# Designing a nanobody against a Lutibacter arsenate reductase family protein

The target, an arsenate reductase family protein from Lutibacter: MKKMYHLKTCDTNRRILKEMDTSGYILQEIKTEPITVIELDELFALTNSYEVLFSRKAKKFKQMDLKNQVLTEKDYRQLILDEYTFLKRPVIINEQEVYVGNTKKRVDINQNIGIKK

The starting nanobody, numbered sequentially like the target: QVQLQESGGGLVQAGGSLRLSCAASGRTDHIIIMGWFRQAPGKEREFVAAIFRSGGMTYDADSVKGRFAISRDNAKNTVYLQMNSLKPEDTAVYYCAAKALYYNERSFTRESYWGQGTQVTVSS

Predicted complex (target, then binder):
């Protein structure tokens, strides 16, 4: 299964979409189709962190003065759900490989899908 | 608590097919991933297939790719494993597994649930 969360107006996302073979991908533009609770919690299951998914580059990060606050995983989750610009982009799922912005991570089937340690 | 009940195991000839079912009950609204694992005698439990609740995203082990297909019925909280072109080496106890995500005031907890297993025996 292949899926990409992207922002159509983001220059980096547009460049990646032009350079990448997106055949077989489900494409979700996050402004017009914001990430749902279930979708975000599934990304957390893949990354083990909401902070990894959180963008500090959003205009609202500065506007809400978030750099001066101690944020928890619960805070990151709620902020992403409330405002689509807080989701890092792109988020690309290619089978067991997950890309969040520039960071690549391979899904650990044993940890992420519930095999006993 | 989540309870998982497998069904559909049995004896089948090589080249045949079986369809396993796993019904989830209890607090199923927190389940984000469901899947199948198997364990043959004297071997470690191994991943077979998994399906995400949202979007139908699936993962398959290389050993079963193209032969097994996982699917789900969200209305029934049930996942299925369609097993085709079965081989004697597919003989194992097949376990359903689910991962749920719970959150409290401080953090998120991931909980894993397992079924009791169903035997699949593939004869030559």
């Amino acid at each position: 299964m292949k899926k990409m969360y992207h922002l159509k107006t983001c220059d980096t996302n547009r460049r990646i979409l032009k350079e990448m073979d997106t055949s077989g991908y489900i494409l979700q533009e996050i402004k017009t189709e914001p990430i749902t609770v279930i979708e975000l919690d599934e990304l957390f299951a893949l990354t083990n962190s909401y902070e990894v998914l959180f963008s500090r580059k959003a205009k609202k990060f500065k506007q809400m003065d978030l750099k001066n606050q101690v944020l928890t995983e619960k805070d990151y989750r709620q902020l992403i759900l409330d405002e689509y610009t807080f989701l890092k982009r792109p988020v690309i799922i290619n089978e067991q490989e997950v890309y969040v912005g520039n960071t690549k991570k391979r899904v650990d089937i044993n940890q992420n899908i519930g095999i006993k340690k | 608590q989540v309870q998982l009940q497998e069904s559909g195991g049995g004896l089948v000839q090589a080249g045949g097919s079986l369809r396993l079912s796993c019904a989830a009950s209890g607090r199923t609204d927190h389940i984000i991933i469901m899947g199948w694992f198997r364990q043959a005698p004297g071997k470690e439990r191994e991943f077979v297939a998994a399906i995400f609740r949202s979007g139908g995203m699936t993962y398959d082990a290389d050993s079963v790719k193209g032969r097994f297909a996982i699917s789900r019925d969200n209305a029934k909280n049930t996942v299925y494993l369609q097993m085709n072109s079965l081989k004697p080496e597919d003989t194992a106890v097949y376990y359903c597994a689910a991962k749920a995500l719970y959150y409290n005031e401080r953090s998120f907890t991931r909980e894993s649930y397992w079924g009791q297993g169903t035997q699949v025996t593939v004869s030559s």

All structures here are computed, and each effect on binding comes from a calculated interface score rather than an experiment.

## 1. What does Phe52→Tyr + Phe108→Leu do?

This design is predicted to bind worse than the starting nanobody, which remains the current lead. In the lead, Phe52 of CDR2 rests against target Glu42 and Leu46, while Phe108 of CDR3 meets target Phe44, Tyr50, Glu73, Lys74 and Arg77. The mutant cannot be placed reliably, and either the added hydroxyl or the lost ring could be responsible.

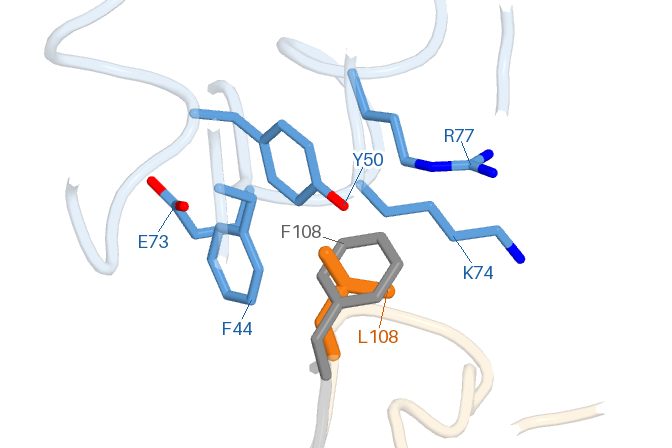
Phe108→Leu near target Phe44, Tyr50 and Arg77, with the old side chain gray, the new one orange and target residues blue. Here and below, any dashes link polar atoms that lie close in one sampled model; the text counts only contacts that most of the models share.

## 2. How does Leu101→Phe fare?

The mutation is predicted to be harmless but no improvement, so Leu101 stays. The CDR3 ring keeps leucine's contacts with target Asp41 and Phe44 and adds Ala45, while binder Tyr103 gains a hydrogen bond to target Tyr50. However, binder Phe108 leaves target Glu73, Lys74 and Arg77, so gains and losses may cancel.

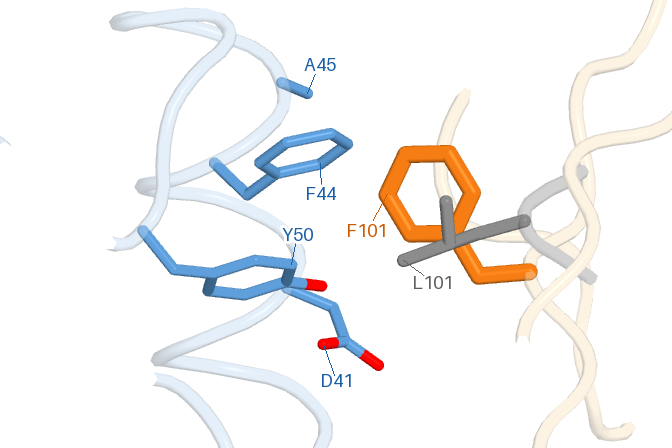
Leu101→Phe beside target Asp41, Phe44, Ala45 and Tyr50.

## 3. What comes of Met57→Ile + Ser112→Asn?

The pair is expected to help, and this design becomes the current lead. In CDR2, Ile57 keeps methionine's contact with target Met1 but loses Ile93. In CDR3, Ser112 has no consistent partner, whereas the longer asparagine reaches target Ile115 and Lys116 and hydrogen-bonds to the Lys116 backbone. That hold on the target's tail is a plausible benefit, though neither mutation is tested alone.

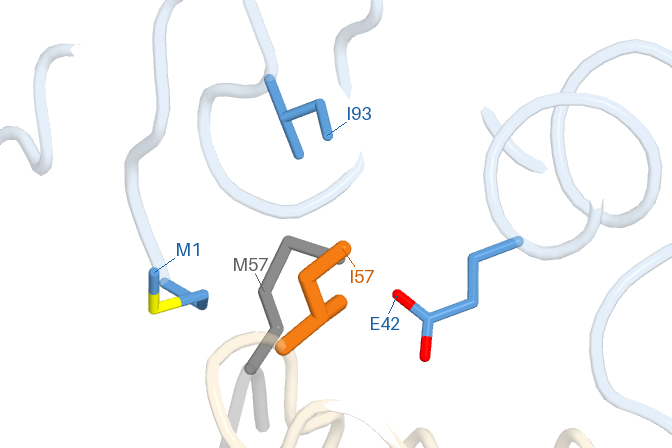
Met57→Ile with target Met1, Glu42 and Ile93.

## 4. What is the effect of Ile32→Val?

Valine is inferior by the score, and the current lead keeps isoleucine. In CDR1, Ile32 grazes target Asp41, Glu42 and Ala45; valine, one carbon smaller, settles against Glu42. These modest differences do not explain the decline.

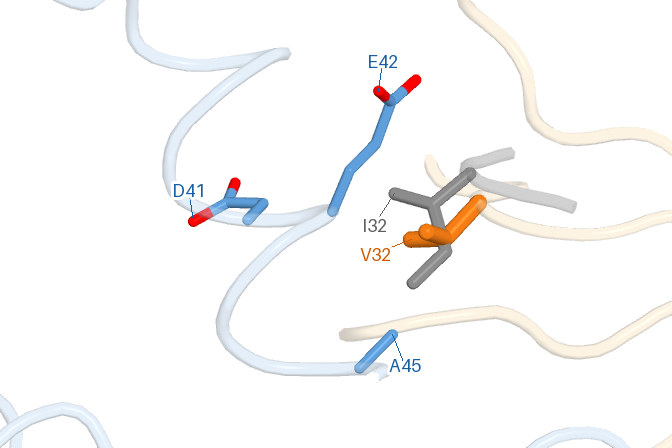
Ile32→Val next to target Asp41, Glu42 and Ala45.

## 5. How does the interface respond to Phe108→Glu?

Predicted binding is about the same, and the current lead stands. The ring lies against target Tyr50, Lys74 and Arg77, while glutamate only brushes Phe44 and forms no salt bridge with those basic residues. Binder Tyr103 picks up Tyr50 through packing and a hydrogen bond, which may compensate.

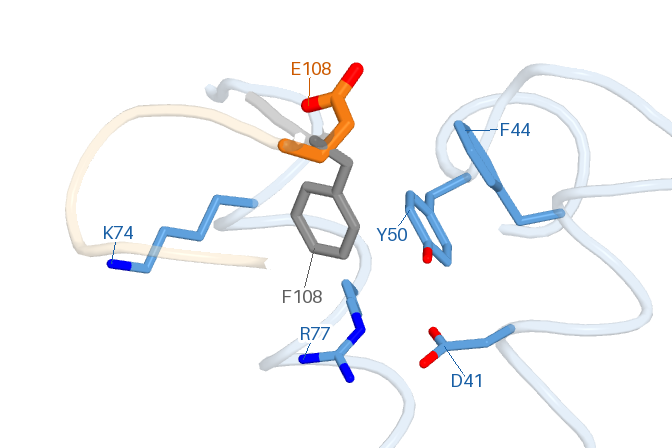
Phe108→Glu among target Phe44, Tyr50, Lys74 and Arg77.

## 6. What happens with Ile33→Thr?

The mutation is predicted to be very harmful and is dropped. Ile33 of CDR1 only skims target Ala45 and Asn112, yet the threonine design has no dependable binding arrangement. Such light contacts hardly account for this; perhaps the larger, nonpolar side chain supports the nanobody's own loops.

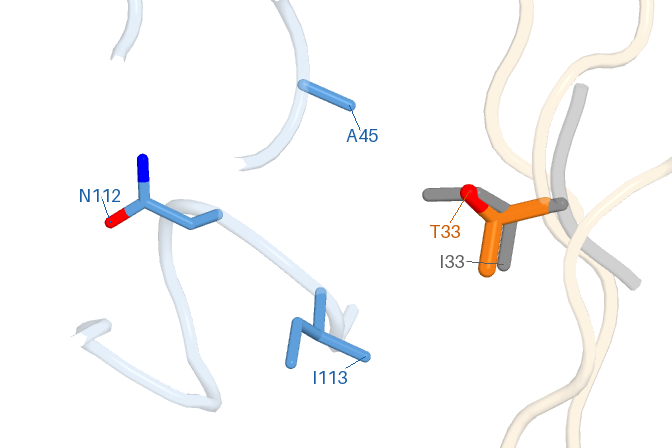
Ile33→Thr near target Ala45, Asn112 and Ile113.

## 7. How does Arg53→Ser compare?

Serine is predicted to bind better, giving a new current lead. This CDR2 position loses arginine's contact with target Ile38 but keeps its hydrogen bond to Glu42, which uses the binder's backbone and needs no long side chain. Elsewhere, binder Ile57 reaches target Ile93, and binder Phe108 trades target Tyr50, Lys74 and Arg77 for Phe44. A smaller residue may let the loop sit more comfortably.

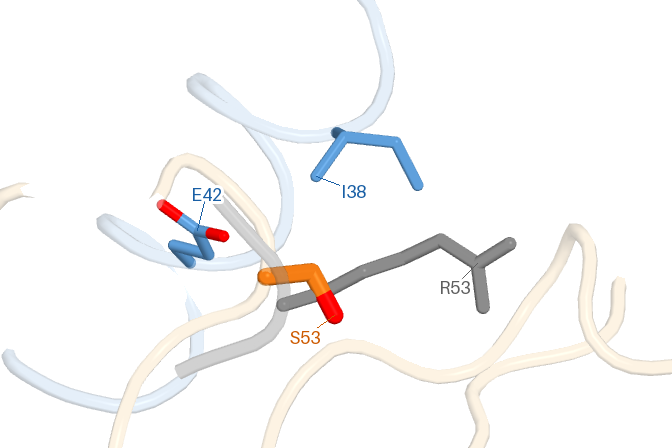
Arg53→Ser beside target Ile38 and Glu42.

## 8. What follows from Ser54→Asn + Arg110→Tyr?

Together they are expected to hurt badly, and neither is kept. In the current lead, Ser54 of CDR2 hydrogen-bonds to target Glu42 through both backbone and hydroxyl, and Arg110 of CDR3 leans on target Phe44. The mutant's position on the target is uncertain. Disturbing serine's compact grip is one possible cause, but tyrosine could also contribute.

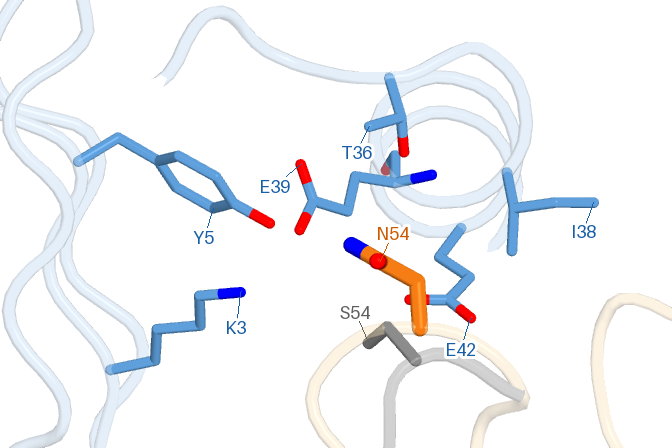
Ser54→Asn, overlaid on the earlier design's pose, near target Ile38, Glu39 and Glu42.

## 9. Where does Ile33→Met + Thr58→Met lead?

The design is inferior by the score and is set aside. Both original residues touch the target only lightly. Met33 now meets target Ile113, and Met58 in CDR2 reaches target Leu46, Glu95, Gln96 and Ile109. But the nanobody shifts, losing the Ser53 backbone bond to target Glu42 and the Phe37 contact with target Ile115. The new packing may not repay what it displaces.

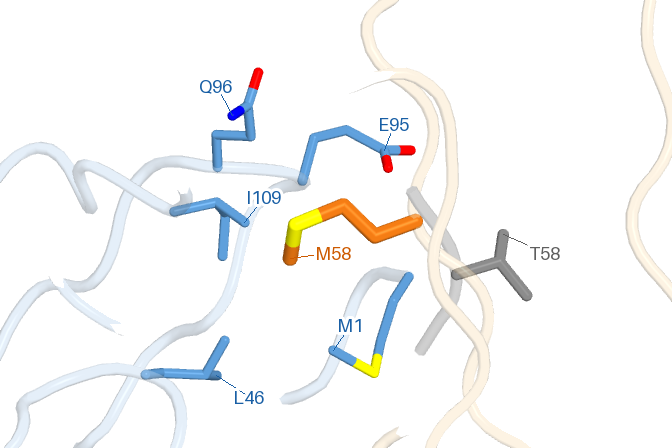
Thr58→Met with target Met1, Leu46, Glu95, Gln96 and Ile109.

## 10. What does Ser53→His change?

Histidine is predicted to be harmful, so serine stays. The backbone bond to target Glu42 survives, and the ring adds contact with target Ile38, much as arginine does. With both larger residues inferior to serine, this position appears to favor a small side chain.

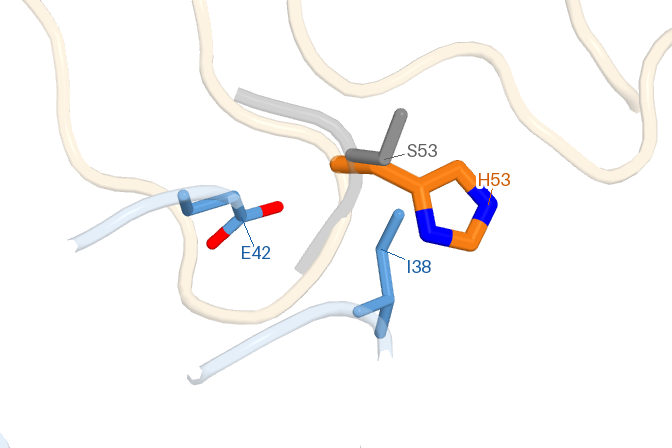
Ser53→His beside target Ile38 and Glu42.

## 11. How does Thr58→Val turn out?

This design is predicted to bind far worse, leaving the current lead unchanged. Thr58 makes only glancing contact with target Met1, and with valine no trustworthy complex emerges. The contacts offer little explanation. Valine has nearly the same shape but lacks the hydroxyl, which may matter to the nanobody's local structure.

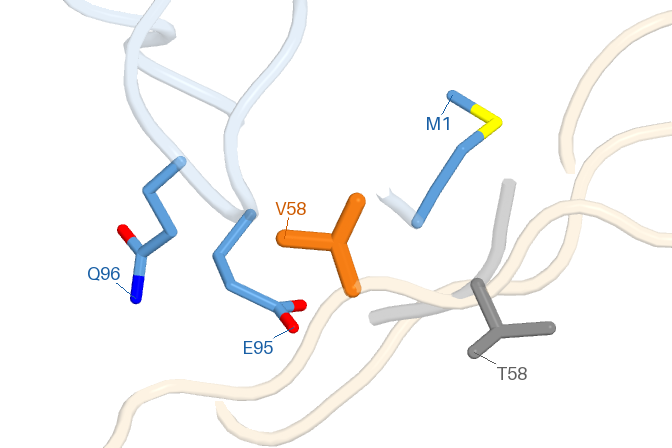
Thr58→Val near target Met1, Glu95 and Gln96.

## 12. What results from Arg110→Phe?

Phenylalanine is predicted to be helpful and enters the current lead. Arginine touches target Phe44, while the ring covers both Phe44 and Ala45, a nonpolar patch that probably suits it better than a charged group. Binder Phe108 also regains target Tyr50, Glu73 and Lys74, although binder Tyr59 and Tyr103 lose target Leu46 and Arg77, respectively.

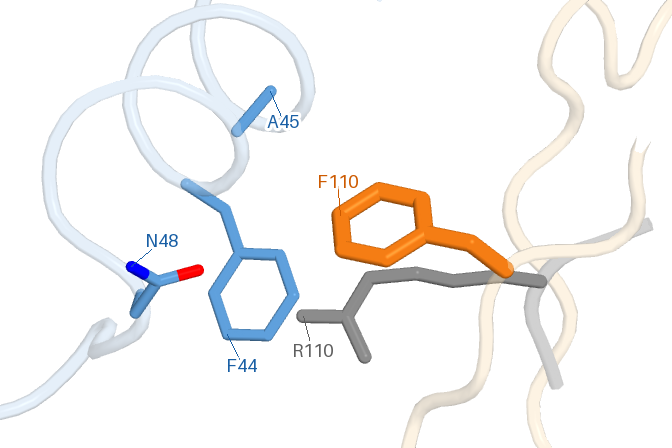
Arg110→Phe with target Phe44, Ala45 and Asn48.

## 13. What does Ser54→His + Tyr113→Ile bring?

The pair is predicted to be very harmful and is discarded; the modelled complex is too uncertain to read. Binder Tyr113 in CDR3 has no lasting target contact, whereas Ser54 bonds to target Glu42. As with Asn54, suspicion falls on losing the serine, but an indirect effect of the second mutation remains possible.

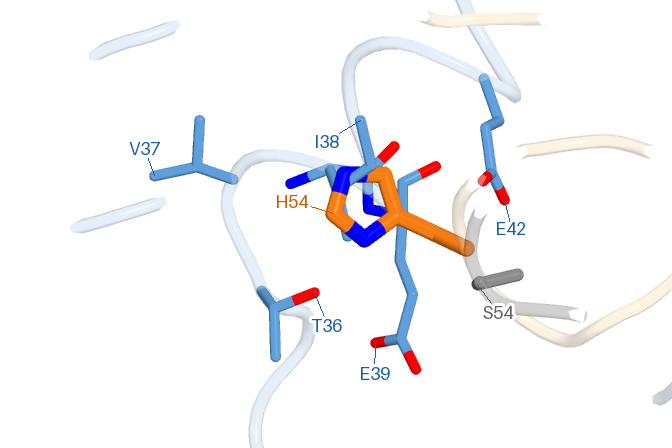
Ser54→His, overlaid on the earlier design's pose, near target Ile38, Glu39 and Glu42.

## 14. How does Tyr59→Arg + Ala97→Thr perform?

These mutations are expected to hurt, and the current lead holds. Tyr59 in CDR2 spreads across target Glu95, Gln96, Val107, Ile109 and Ile113; arginine retains only Ile109 and the hydrogen bond to the Glu95 backbone. In CDR3, Thr97 loses alanine's contact with target Ile115. Binder Lys99 also leaves target Ile115, and binder Trp114 leaves target Lys116. Either the reduced coverage or the loosened tail could explain the decline.

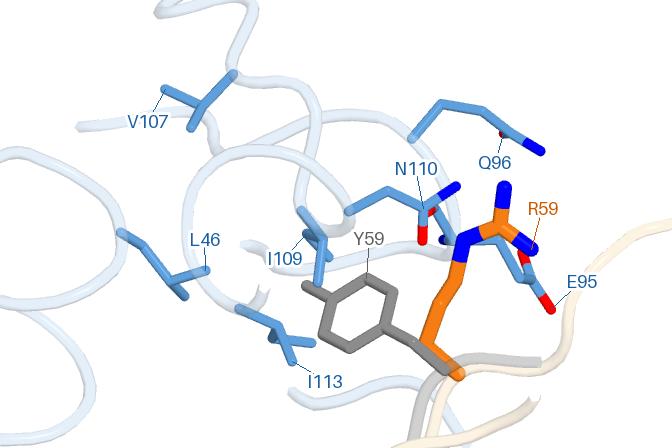
Tyr59→Arg with target Glu95, Gln96, Val107, Ile109 and Ile113.

## 15. What is the outcome of Ile32→Val + Phe52→Leu?

The combination is superior by the score and becomes the current lead. Val32 keeps target Asp41 but gives up Ile38. Leu52 keeps target Glu42 but gives up Leu46 and Ile113, while binder Ile57 gains target Lys2. Less bulk may ease the fit against the target helix. Valine alone is predicted to hurt in design 4, but the background has since changed, so leucine cannot take sole credit.

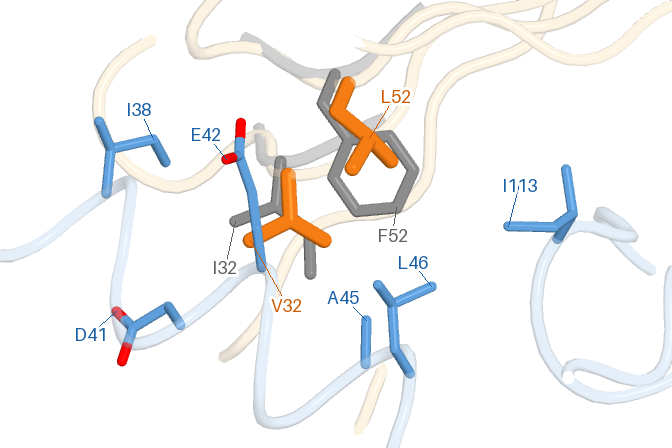
Ile32→Val + Phe52→Leu near target Ile38, Asp41, Glu42, Leu46 and Ile113.

## 16. What about Asp29→Glu?

The swap is predicted to be harmless, with no clear gain, and is not kept. Both acidic side chains sit at the interface's edge in CDR1 and just graze target Ile38, so the extra length probably matters little.

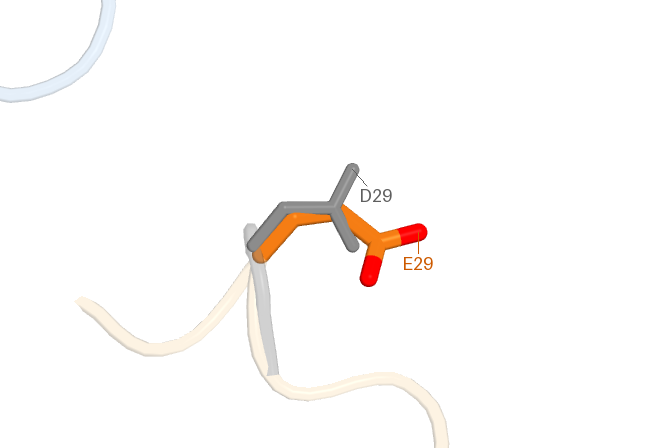
Asp29→Glu, with no target residue close enough to draw.

## The best design and what the target wants

Design 15 is the best overall, predicted to bind far better than the start and with a confidently modelled interface. It carries Ile32→Val + Phe52→Leu + Arg53→Ser + Met57→Ile + Arg110→Phe + Ser112→Asn.

Its sequence: QVQLQESGGGLVQAGGSLRLSCAASGRTDHIVIMGWFRQAPGKEREFVAAILSSGGITYDADSVKGRFAISRDNAKNTVYLQMNSLKPEDTAVYYCAAKALYYNERSFTFENYWGQGTQVTVSS

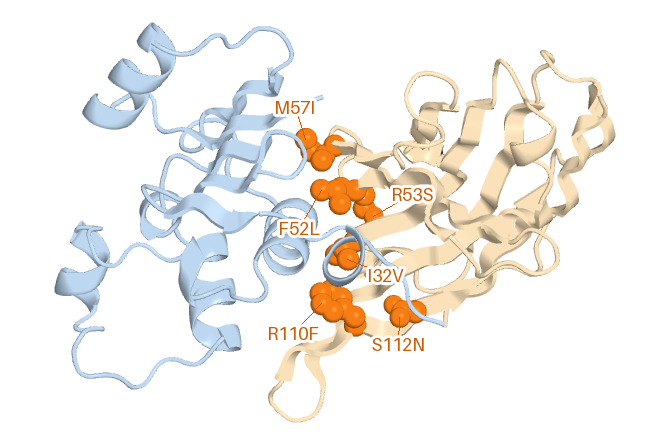
The final complex, with the target pale blue, the nanobody pale orange and side chains that differ from the start as orange spheres.

Around target Glu42, the predictions favor compact binder residues: Ser53 and Ser54 for hydrogen bonds, with Leu52 and Val32 supported as a pair. At target Phe44 and Ala45, they favor a nonpolar ring at binder position 110, with leucine or phenylalanine at 101. Neighboring position 108 tolerates even glutamate.

Along the target's C-terminal stretch, the favored design combines nonpolar packing with bonds to the backbone. Binder Phe47 and Tyr59 cover target Ile109 and Ile113, and binder Phe37 and Ala97 meet target Ile115. Binder Tyr59 also bonds to the backbone of target Glu95, while binder Lys99, Asn112 and Trp114 bond to that of the tail.

The predictions argue against bulk at binder position 53 and against Thr33 or Val58, despite the light contacts at those two sites. Replacing binder Ser54 or Tyr59 also looks risky, though the evidence comes only from paired mutations. Added contacts are not favored for their own sake, especially when they displace the hold on target Glu42 or Ile115.